# Mutating a nanobody against an RNA pyrophosphohydrolase

The surface covered by this nanobody is built mainly from loops of the target, with short stretches of strand and helix at its edges. It mixes exposed backbone and a leucine with acidic and basic side chains, so a binder there has to satisfy both greasy and charged neighbours. The target is RNA pyrophosphohydrolase from Acidimicrobiales, and the chain used may be one domain of it. Everything reported here, structures and rankings alike, comes from computation; no binding was measured, and whether any of these designs really binds is unknown.

Target sequence: MIPACCQLGTLDNVAATFRAGVIIVVEHSDGSVLSCERGDIAGAWQLPQGGIDEGETPVAAAWRELEEETGLTSAEVQLSACSDDWTLYELPQGHGLGRHLGQAHRWFRFVVTHDSIQPTVDGNEFVNWSWMRPSDLVDVVAEFRRAGYEAMLLNDDGWHDV

Starting nanobody: QVQLQESGGGLVQAGGSLRLSCAASAAIFRNYNMGWYRQAPGKERAAAAAADVDGYTRAADSVKGRFTISRDNAKNTVYLQMNSLKPEDTAVYYCAAESVKNPGFYYWGQGTQVTVSS

Here is the predicted structure of the unmutated complex.
């Protein structure tokens, strides 16, 4: 059976008010996750994330966003799991310059193939990276992201092994 | 450095037209909602028009029907066509790019002056 994360989803119903994207979890062998510090707000940490392009499967978007945000590829990580469903949040500024009230994400978990990998952040939106315990990341992530992070990082429910 | 380069501002008579352009680096264009803000003398900077990553457009009520935003993804450029200009449109116009993946993260242009004479 093909996992839901590997199928082209039904984006029309969700994307009417929410932008469809992916969130990337890279796990170190010690259980910590690769976290990125925002360049606009010191001390604001989050996971890499990005949108799903037209015609792109969620899993394809996850690999593309992983490389774009961290420089990591299948040479450094292996896909291990994906979320069964979407997580959603509304944006605190409302629409901003976009048309959506919020974002909807599928989650993808990758495990490192060795402990010495060296991520590369873009130096613009993300200015640092660090391995963080999931609970520490949940405590520092922006409030509007926190419920999804708690559900996906502090709980095994909702993941489908690949 | 990531930059937004505006052009097209200037002095124009009421009822006239101007077209603003903003060239953005390819690195940010695909993942950013684009827009134009303006700041009139003594006022707060306010959004005038927006074009999201998929090309959906919005405009402030005060400029609907007169201003049209468009984006050309092949040229990494966003345009603001301003028609039927009024003295109230006099402002510094700023190109802006808002990250869709990191909402609230903005890049700003330097601003271009638009002056509409009566």
């Amino acid at each position: 059976m093909i996992p839901a994360c590997c199928q082209l989803g039904t984006l029309d119903n969700v994307a009417a008010t929410f932008r469809a994207g992916v969130i990337i979890v890279v796990e170190h062998s010690d259980g910590s996750v690769l976290s990125c510090e925002r360049g606009d707000i010191a001390g604001a940490w989050q996971l890499p994330q990005g949108g799903i392009d037209e015609g792109e499967t969620p899993v394809a978007a996850a690999w593309r966003e992983l490389e774009e945000e961290t420089g990591l590829t299948s040479a450094e990580v292996q896909l291990s799991a994906c979320s069964d469903d979407w997580t959603l949040y509304e944006l605190p500024q409302g629409h901003g310059l976009g048309r959506h009230l919020g974002q909807a994400h599928r989650w993808f978990r990758f495990v490192v193939t060795h402990d010495s990998i060296q991520p590369t952040v873009d130096g613009n939106e993300f200015v640092n990276w660090s391995w963080m315990r999931p609970s520490d990341l949940v405590d520092v992530v922006a409030e509007f992201r926190r419920a999804g992070y708690e559900a996906m990082l502090l709980n095994d429910d909702g993941w489908h092994d690949v | 450095q990531v930059q937004l380069q505006e052009s097209g501002g200037g002095l124009v008579q009421a009822g006239g037209s101007l077209r603003l352009s903003c060239a953005a680096s390819a690195a940010i264009f695909r993942n950013y909602n684009m827009g134009w803000y303006r700041q009139a003398p003594g006022k707060e900077r306010a959004a005038a028009a927006a074009a999201d990553v998929d090309g959906y457009t919005r405009a402030a009520d005060s400029v609907k029907g007169r201003f049209t935003i468009s984006r050309d993804n092949a040229k990494n450029t966003v345009y603001l066509q301003m028609n039927s200009l009024k003295p109230e449109d006099t402002a510094v116009y700023y190109c802006a790019a808002e990250s869709v993946k990191n909402p609230g993260f903005y890049y700003w242009g330097q601003g271009t002056q638009v002056t509409v004479s009566s």

Residues are numbered sequentially along each chain, not by an antibody scheme. In the starting model, the binder's three CDR loops surrounded the target's L97. Binder D52 and D54 formed salt bridges with target R99, while binder K101 did so with target E65 and E69. Each candidate below changed one or two residues of the baseline, meaning the best design so far, and replaced it only if predicted to bind better.

## 1. P103→L

P103 sits in CDR3, where it rested against the target's L91 and Q103. The mutation exchanged a rigid proline for a flexible, greasy leucine.

As a variant of the baseline, P103→L was predicted to be an equally effective binder, so the baseline stayed as it was. L103 kept both neighbours, added G102, and formed backbone hydrogen bonds to Y89, Q103 and R145. The modelled pose also shifted, and binder residues E98, K101 and N102 each picked up a hydrogen bond. Why these extra contacts brought no predicted gain is not clear from the model.

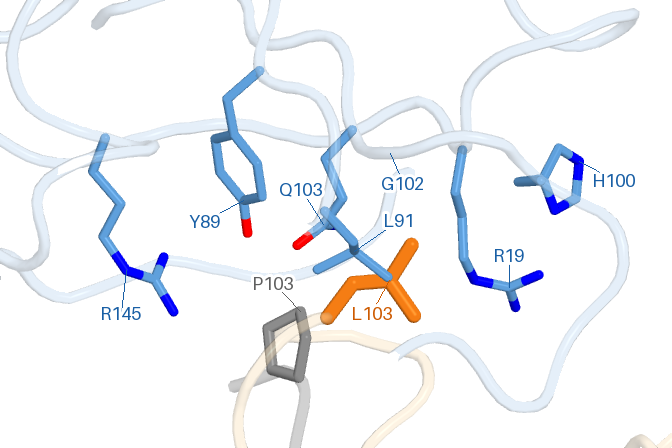
Close-up of P103→L, with the old side chain in gray, the new one in orange and target residues, including L91, Q103 and R145, in blue. In every panel, a dashed line is a polar contact in that particular model; the text counts only contacts that most of the models share.

## 2. N33→H

N33, in CDR1, lay against the target's L97 and G98. The mutation replaced its small amide with the larger, aromatic ring of histidine.

As for N33→H, the binder ended up with better predicted binding, and H33 entered the baseline. The new residue touched the same two target residues, L97 and G98. A broader ring may cover the leucine more fully, but the contacts alone do not show this.

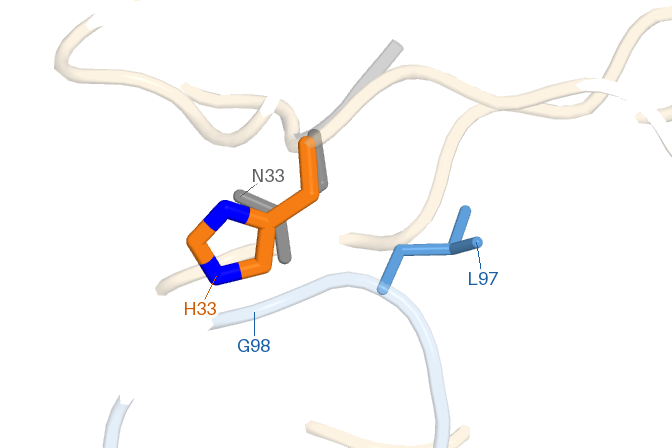
Close-up of N33→H beside target residues L97 and G98.

## 3. Y32→E

Y32, next door in CDR1, made a hydrogen bond to the target's E125 and lay against it. The mutation put a negatively charged glutamate in place of the tyrosine.

Judged against the baseline, Y32→E conferred diminished predicted binding, and Y32 was kept. The hydrogen bond was gone, leaving two acids, binder E32 and target E125, close together. Repulsion between like charges is the likely reason. A new hydrogen bond from binder D52 to the backbone of target R99 did not make up for it.

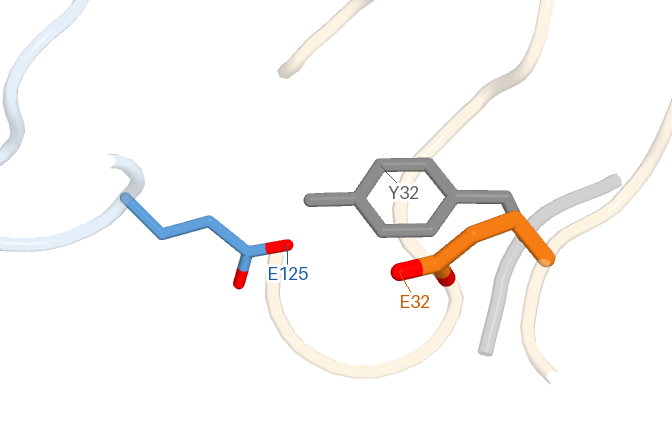
Close-up of Y32→E beside target residue E125.

## 4. G104→Q

G104, in CDR3, had only marginal contact with the target's R38, D40 and H95. The mutation gave this position a side chain, and a polar one.

G104→Q vs. the baseline, in predicted binding: advantage to the variant. Q104 was carried forward. It lay against target P92 and F144, and its backbone formed a hydrogen bond to R38. The neighbouring binder residue P103 gained a backbone hydrogen bond to target R145. Glycine has no side chain to offer, so the added contact surface probably helped.

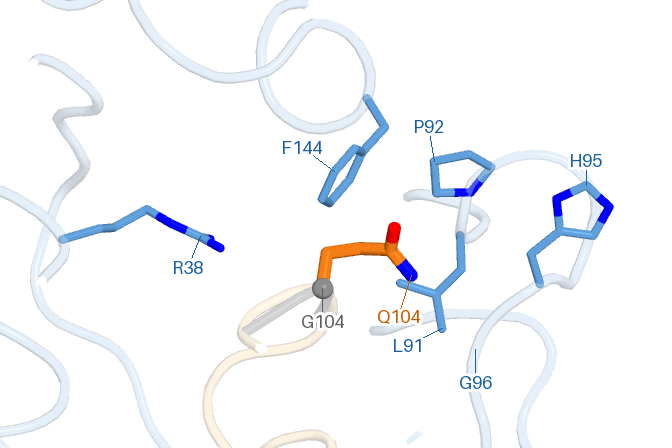
Close-up of G104→Q near target residues R38, P92 and F144.

## 5. E98→V

E98, at the start of CDR3, contacted the target's G96 and L97, and its side chain formed a hydrogen bond to the backbone of L97. The mutation removed the charge and left a short, greasy valine.

As a variant of the baseline, E98→V was predicted to be a much weaker binder, and E98 was retained. The model did not settle on a trustworthy placement for this candidate, so no new contacts can be read from it. Valine cannot form the side-chain hydrogen bond that glutamate made, which may be part of the cause.

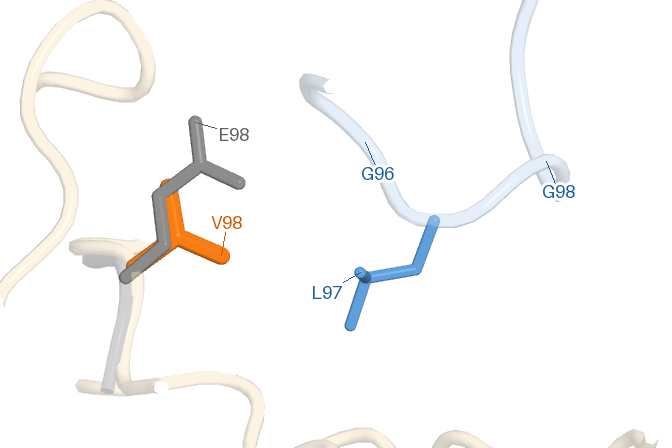
Close-up of E98→V near target residues G96, L97 and G98.

## 6. F105→L/Y107→W

Both residues sit late in CDR3. F105 lay against the target's R38, G39, D40 and E125, while Y107 made a hydrogen bond to N124. The first mutation swapped an aromatic ring for a smaller leucine; the second swapped tyrosine for the larger tryptophan.

As for F105→L/Y107→W, the binder ended up with better predicted binding, and both mutations joined the baseline. L105 still touched R38, D40 and E125. W107 gave up the hydrogen bond to N124 but covered G39 and D40. Elsewhere, binder Y106 gained a backbone hydrogen bond to D40. The pair may simply share this patch more comfortably, but this candidate cannot say which mutation mattered.

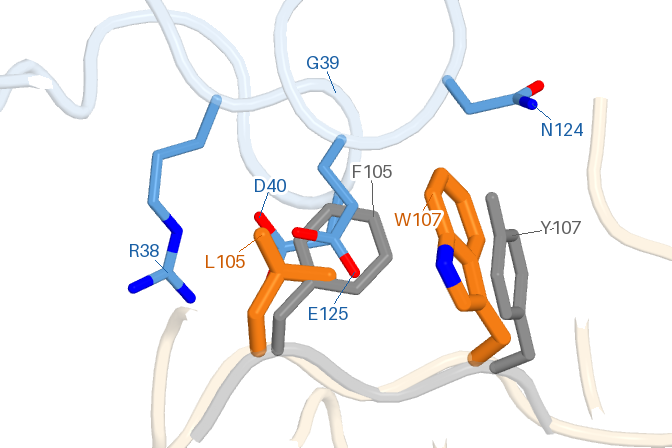
Close-up of F105→L/Y107→W near target residues G39, D40, N124 and E125.

## 7. A59→L

A59, in CDR2, was linked to the target's D12 by a hydrogen bond between the two backbones. The mutation enlarged its side chain from a single methyl to leucine.

Judged against the baseline, A59→L conferred improved predicted binding, and L59 was carried forward. The backbone link to D12 survived. Next to it, binder R58 gained a hydrogen bond to the backbone of target G94, while binder E98 lost its contact with G96. Since L59 itself showed no new side-chain contact, the gain may be indirect, perhaps through R58.

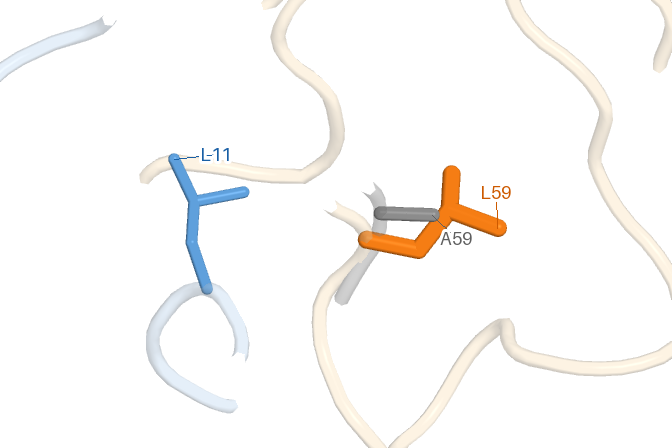
Close-up of A59→L near target residue L11.

## 8. R58→M

R58, in CDR2, lay along the target's L11, D12 and V14, and its side chain formed hydrogen bonds to the backbone of D12, G94, G96 and G98. The mutation kept a long side chain but removed its charge.

R58→M vs. the baseline, in predicted binding: advantage to the baseline, which was left unchanged. M58 touched L11, G98 and R99 but made none of the hydrogen bonds. Binder D52 also lost its contact with G98. Methionine has length without arginine's hydrogen-bonding group, which probably explains the drop.

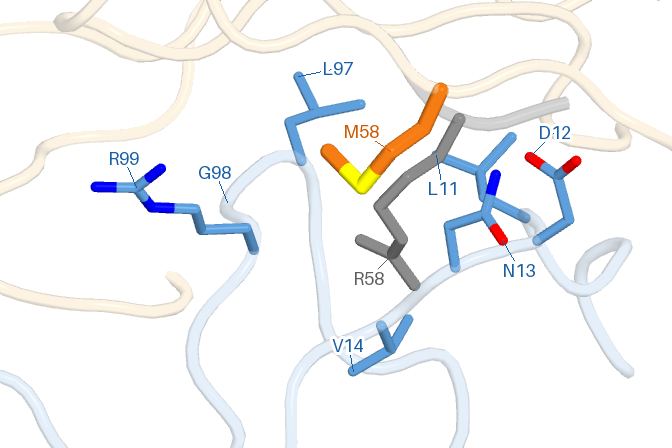
Close-up of R58→M near target residues L11, D12, V14 and G98.

## 9. L105→F

L105, in CDR3, touched the target's R38, D40 and E125. This mutation restored the original phenylalanine while leaving W107 in place, so it tested position 105 by itself.

As a variant of the baseline, L105→F was predicted to be a weaker binder, and L105 stayed. F105 regained G39, but W107 lost its contact there. Binder K101 lost its salt bridge with E68, and binder N102 exchanged its hydrogen bond to E125 for one to R145. The bulkier ring may crowd its neighbours when tryptophan is also present.

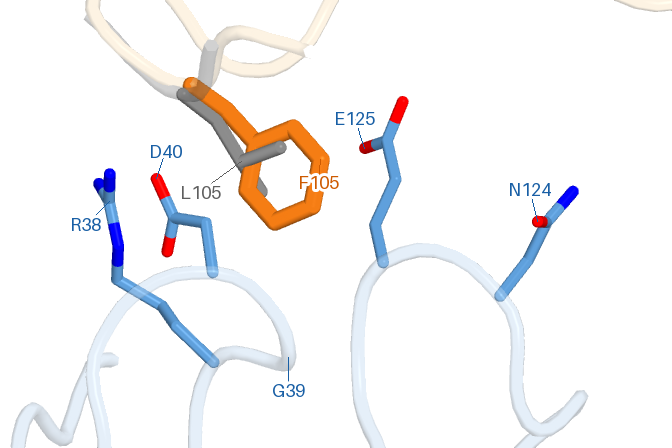
Close-up of L105→F near target residues R38, G39, D40 and E125.

## 10. Y106→N

Y106, in CDR3, lay against the target's L97 and made a backbone hydrogen bond to D40. The mutation substituted a small, polar asparagine for the aromatic ring.

As for Y106→N, the binder ended up with much worse predicted binding, and Y106 was kept. The backbone hydrogen bond to D40 remained, but the contact with L97 vanished. Binder D52 also lost G98, and R58 lost its bond to the backbone of G94. Losing a large aromatic surface beside a leucine is a plausible main cause.

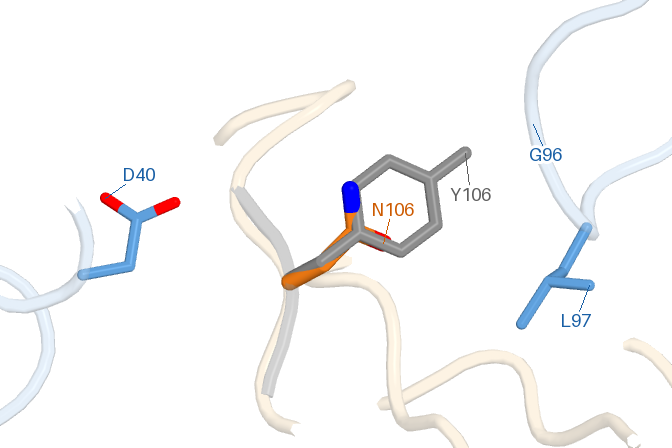
Close-up of Y106→N near target residues D40, G96 and L97.

## 11. S99→D

S99, in CDR3, made a hydrogen bond to the target's E125. The mutation replaced this small, neutral residue with a negatively charged aspartate.

Judged against the baseline, S99→D conferred greatly diminished predicted binding, and S99 remained. D99 sat close to E125 without the hydrogen bond. Binder Y32 let go of E125 and bonded to N124 instead, while R58 lost its bond to the backbone of G94. Repulsion between the two acids is the likely reason.

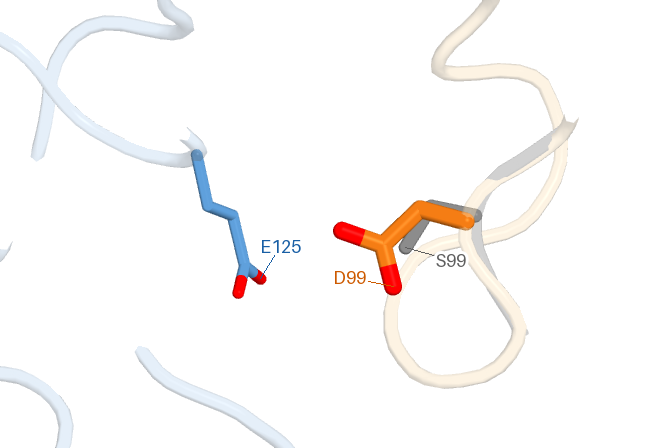
Close-up of S99→D beside target residue E125.

## 12. R58→L

The mutation returned to R58 in CDR2, with its contacts to the target's L11, D12 and V14 and its hydrogen bonds to the backbone of D12, G94, G96 and G98. Leucine is shorter, uncharged and greasy.

R58→L vs. the baseline, in predicted binding: advantage to the baseline, and R58 stayed. L58 only grazed L97, G98 and R99, and every hydrogen bond made by the arginine was lost. As with methionine, a greasy side chain probably could not replace those polar contacts.

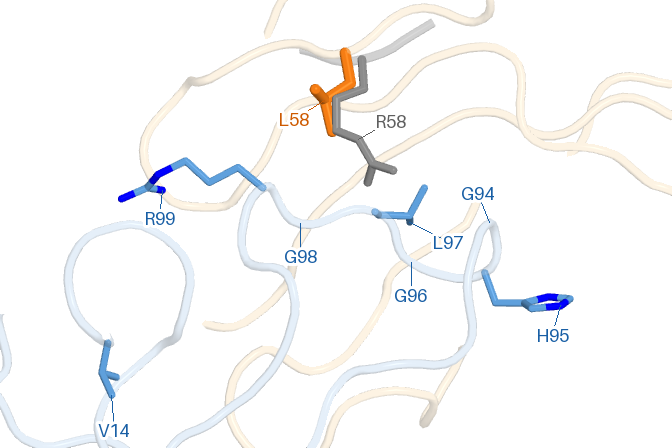
Close-up of R58→L near target residues V14, G94, G96, L97 and G98.

## 13. P103→M

P103, in CDR3, touched the target's L91 and Q103 and now also made a backbone hydrogen bond to R145. The mutation introduced a long, flexible, greasy side chain.

As a variant of the baseline, P103→M was predicted to be a much weaker binder, and P103 was retained. M103 kept the backbone bond and reached more of the target, adding R19 and H100. Binder D52 lost its contact with G98, and R58 lost its bond to the backbone of G94. These small losses do not obviously account for so large a drop.

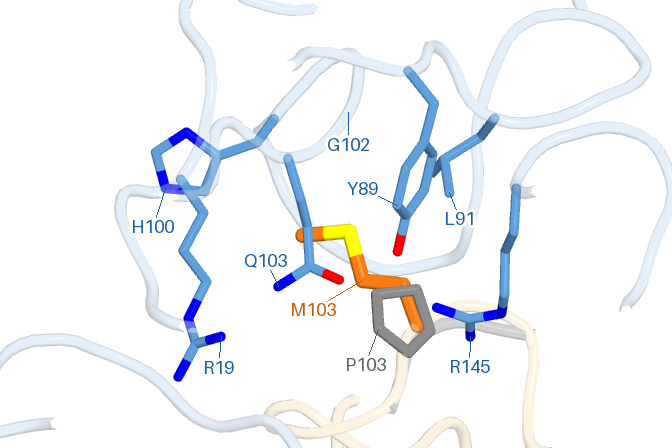
Close-up of P103→M near target residues R19, L91, H100, Q103 and R145.

## 14. R58→W

At R58, which was still bonded to the backbone of the target's D12, G94, G96 and G98 and touching L11, D12 and V14, the mutation brought in a bulky aromatic ring.

As for R58→W, the binder ended up with worse predicted binding, and R58 was kept. W58 made one hydrogen bond, to the backbone of L97. Binder A47 lost L11, D52 lost G98, and L59 lost its backbone link to D12. Tryptophan probably offers too little hydrogen bonding for its size here.

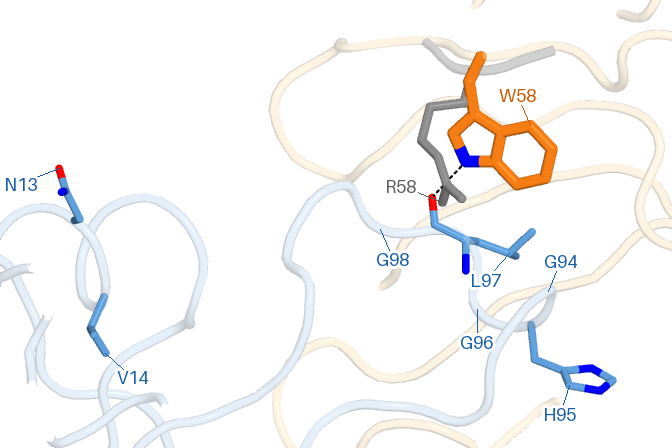
Close-up of R58→W near target residues V14, G94, G96, L97 and G98.

## 15. R58→N/V100→P

R58 had the same contacts as before. V100, in CDR3, lay against the target's R19 and made a backbone hydrogen bond to it. The mutations brought a short, polar asparagine to CDR2 and a rigid proline to CDR3.

Judged against the baseline, R58→N/V100→P conferred strongly diminished predicted binding, and neither mutation was adopted. N58 held no stable contact with the target. P100 kept the backbone bond but no longer lay against R19. Around D12, the backbone link from binder L59 and the salt bridge from binder K64 were both lost. Asparagine may be too short to do arginine's work, but the two mutations' shares cannot be separated.

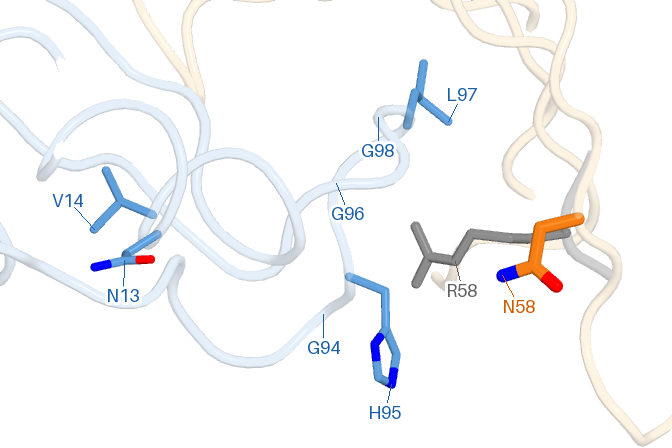
Close-up of the R58→N change from R58→N/V100→P, near target residues V14, G94, G96 and G98.

## 16. R58→N/L59→V

These neighbours in CDR2 both engaged the target's D12: R58 through its side chain, along with its other contacts, and L59 through its backbone. The mutations shortened both side chains.

R58→N/L59→V vs. the baseline, in predicted binding: a large advantage to the baseline, which stood. Neither N58 nor V59 kept a steady contact with the target, and binder K64 again lost its salt bridge with D12. New contacts from binder E98 and Y106 to G96 did not compensate. The loss of arginine's reach and charge probably contributed, though the share due to valine is unknown.

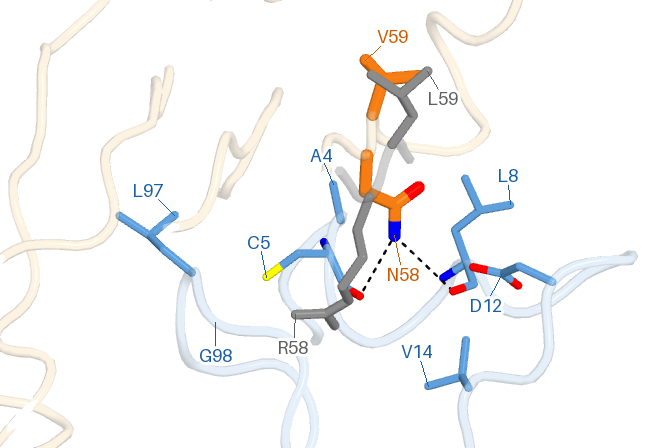
Close-up of R58→N/L59→V near target residues L8, D12, V14, L97 and G98.

## The best design

The best design overall was the candidate from the seventh trial, carrying N33→H, G104→Q, F105→L, Y107→W and A59→L. It was predicted to bind far better than the starting nanobody.

Final nanobody: QVQLQESGGGLVQAGGSLRLSCAASAAIFRNYHMGWYRQAPGKERAAAAAADVDGYTRLADSVKGRFTISRDNAKNTVYLQMNSLKPEDTAVYYCAAESVKNPQLYWWGQGTQVTVSS

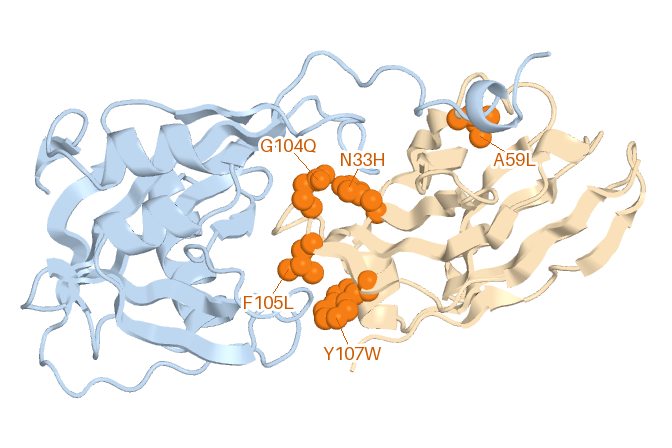
The whole final complex, with the target in pale blue, the binder in pale orange and the side chains that differ from the start as orange spheres.

## What this target wants from a binder

The predictions favor a long, positively charged side chain at binder position 58, able to bond with the exposed backbone around target D12 and G94 to G98. Methionine, leucine and tryptophan each fared worse there; asparagine appeared only in pairs that did much worse, so its own cost is uncertain.

Around target L97, they favor an aromatic residue at 106, glutamate at 98 and histidine over asparagine at 33. Near target E125, they favor tyrosine at 32 and serine at 99, and advise against adding acids at either position.

Along the rest of CDR3, they favor glutamine over glycine at 104, and leucine over phenylalanine at 105 when tryptophan is at 107. The tryptophan's own contribution was never isolated. Proline at 103 looks safest: leucine matched it in the starting design, but methionine did much worse in a later one. In CDR2, leucine beat alanine at 59, while valine was tried only alongside a change at 58.

Finally, the modelled salt bridges from binder D52 and D54 to target R99, and from K101 to target E65, E68 and E69, suit the charges on each side. None of these three binder residues was mutated, so their importance is inferred from contacts alone.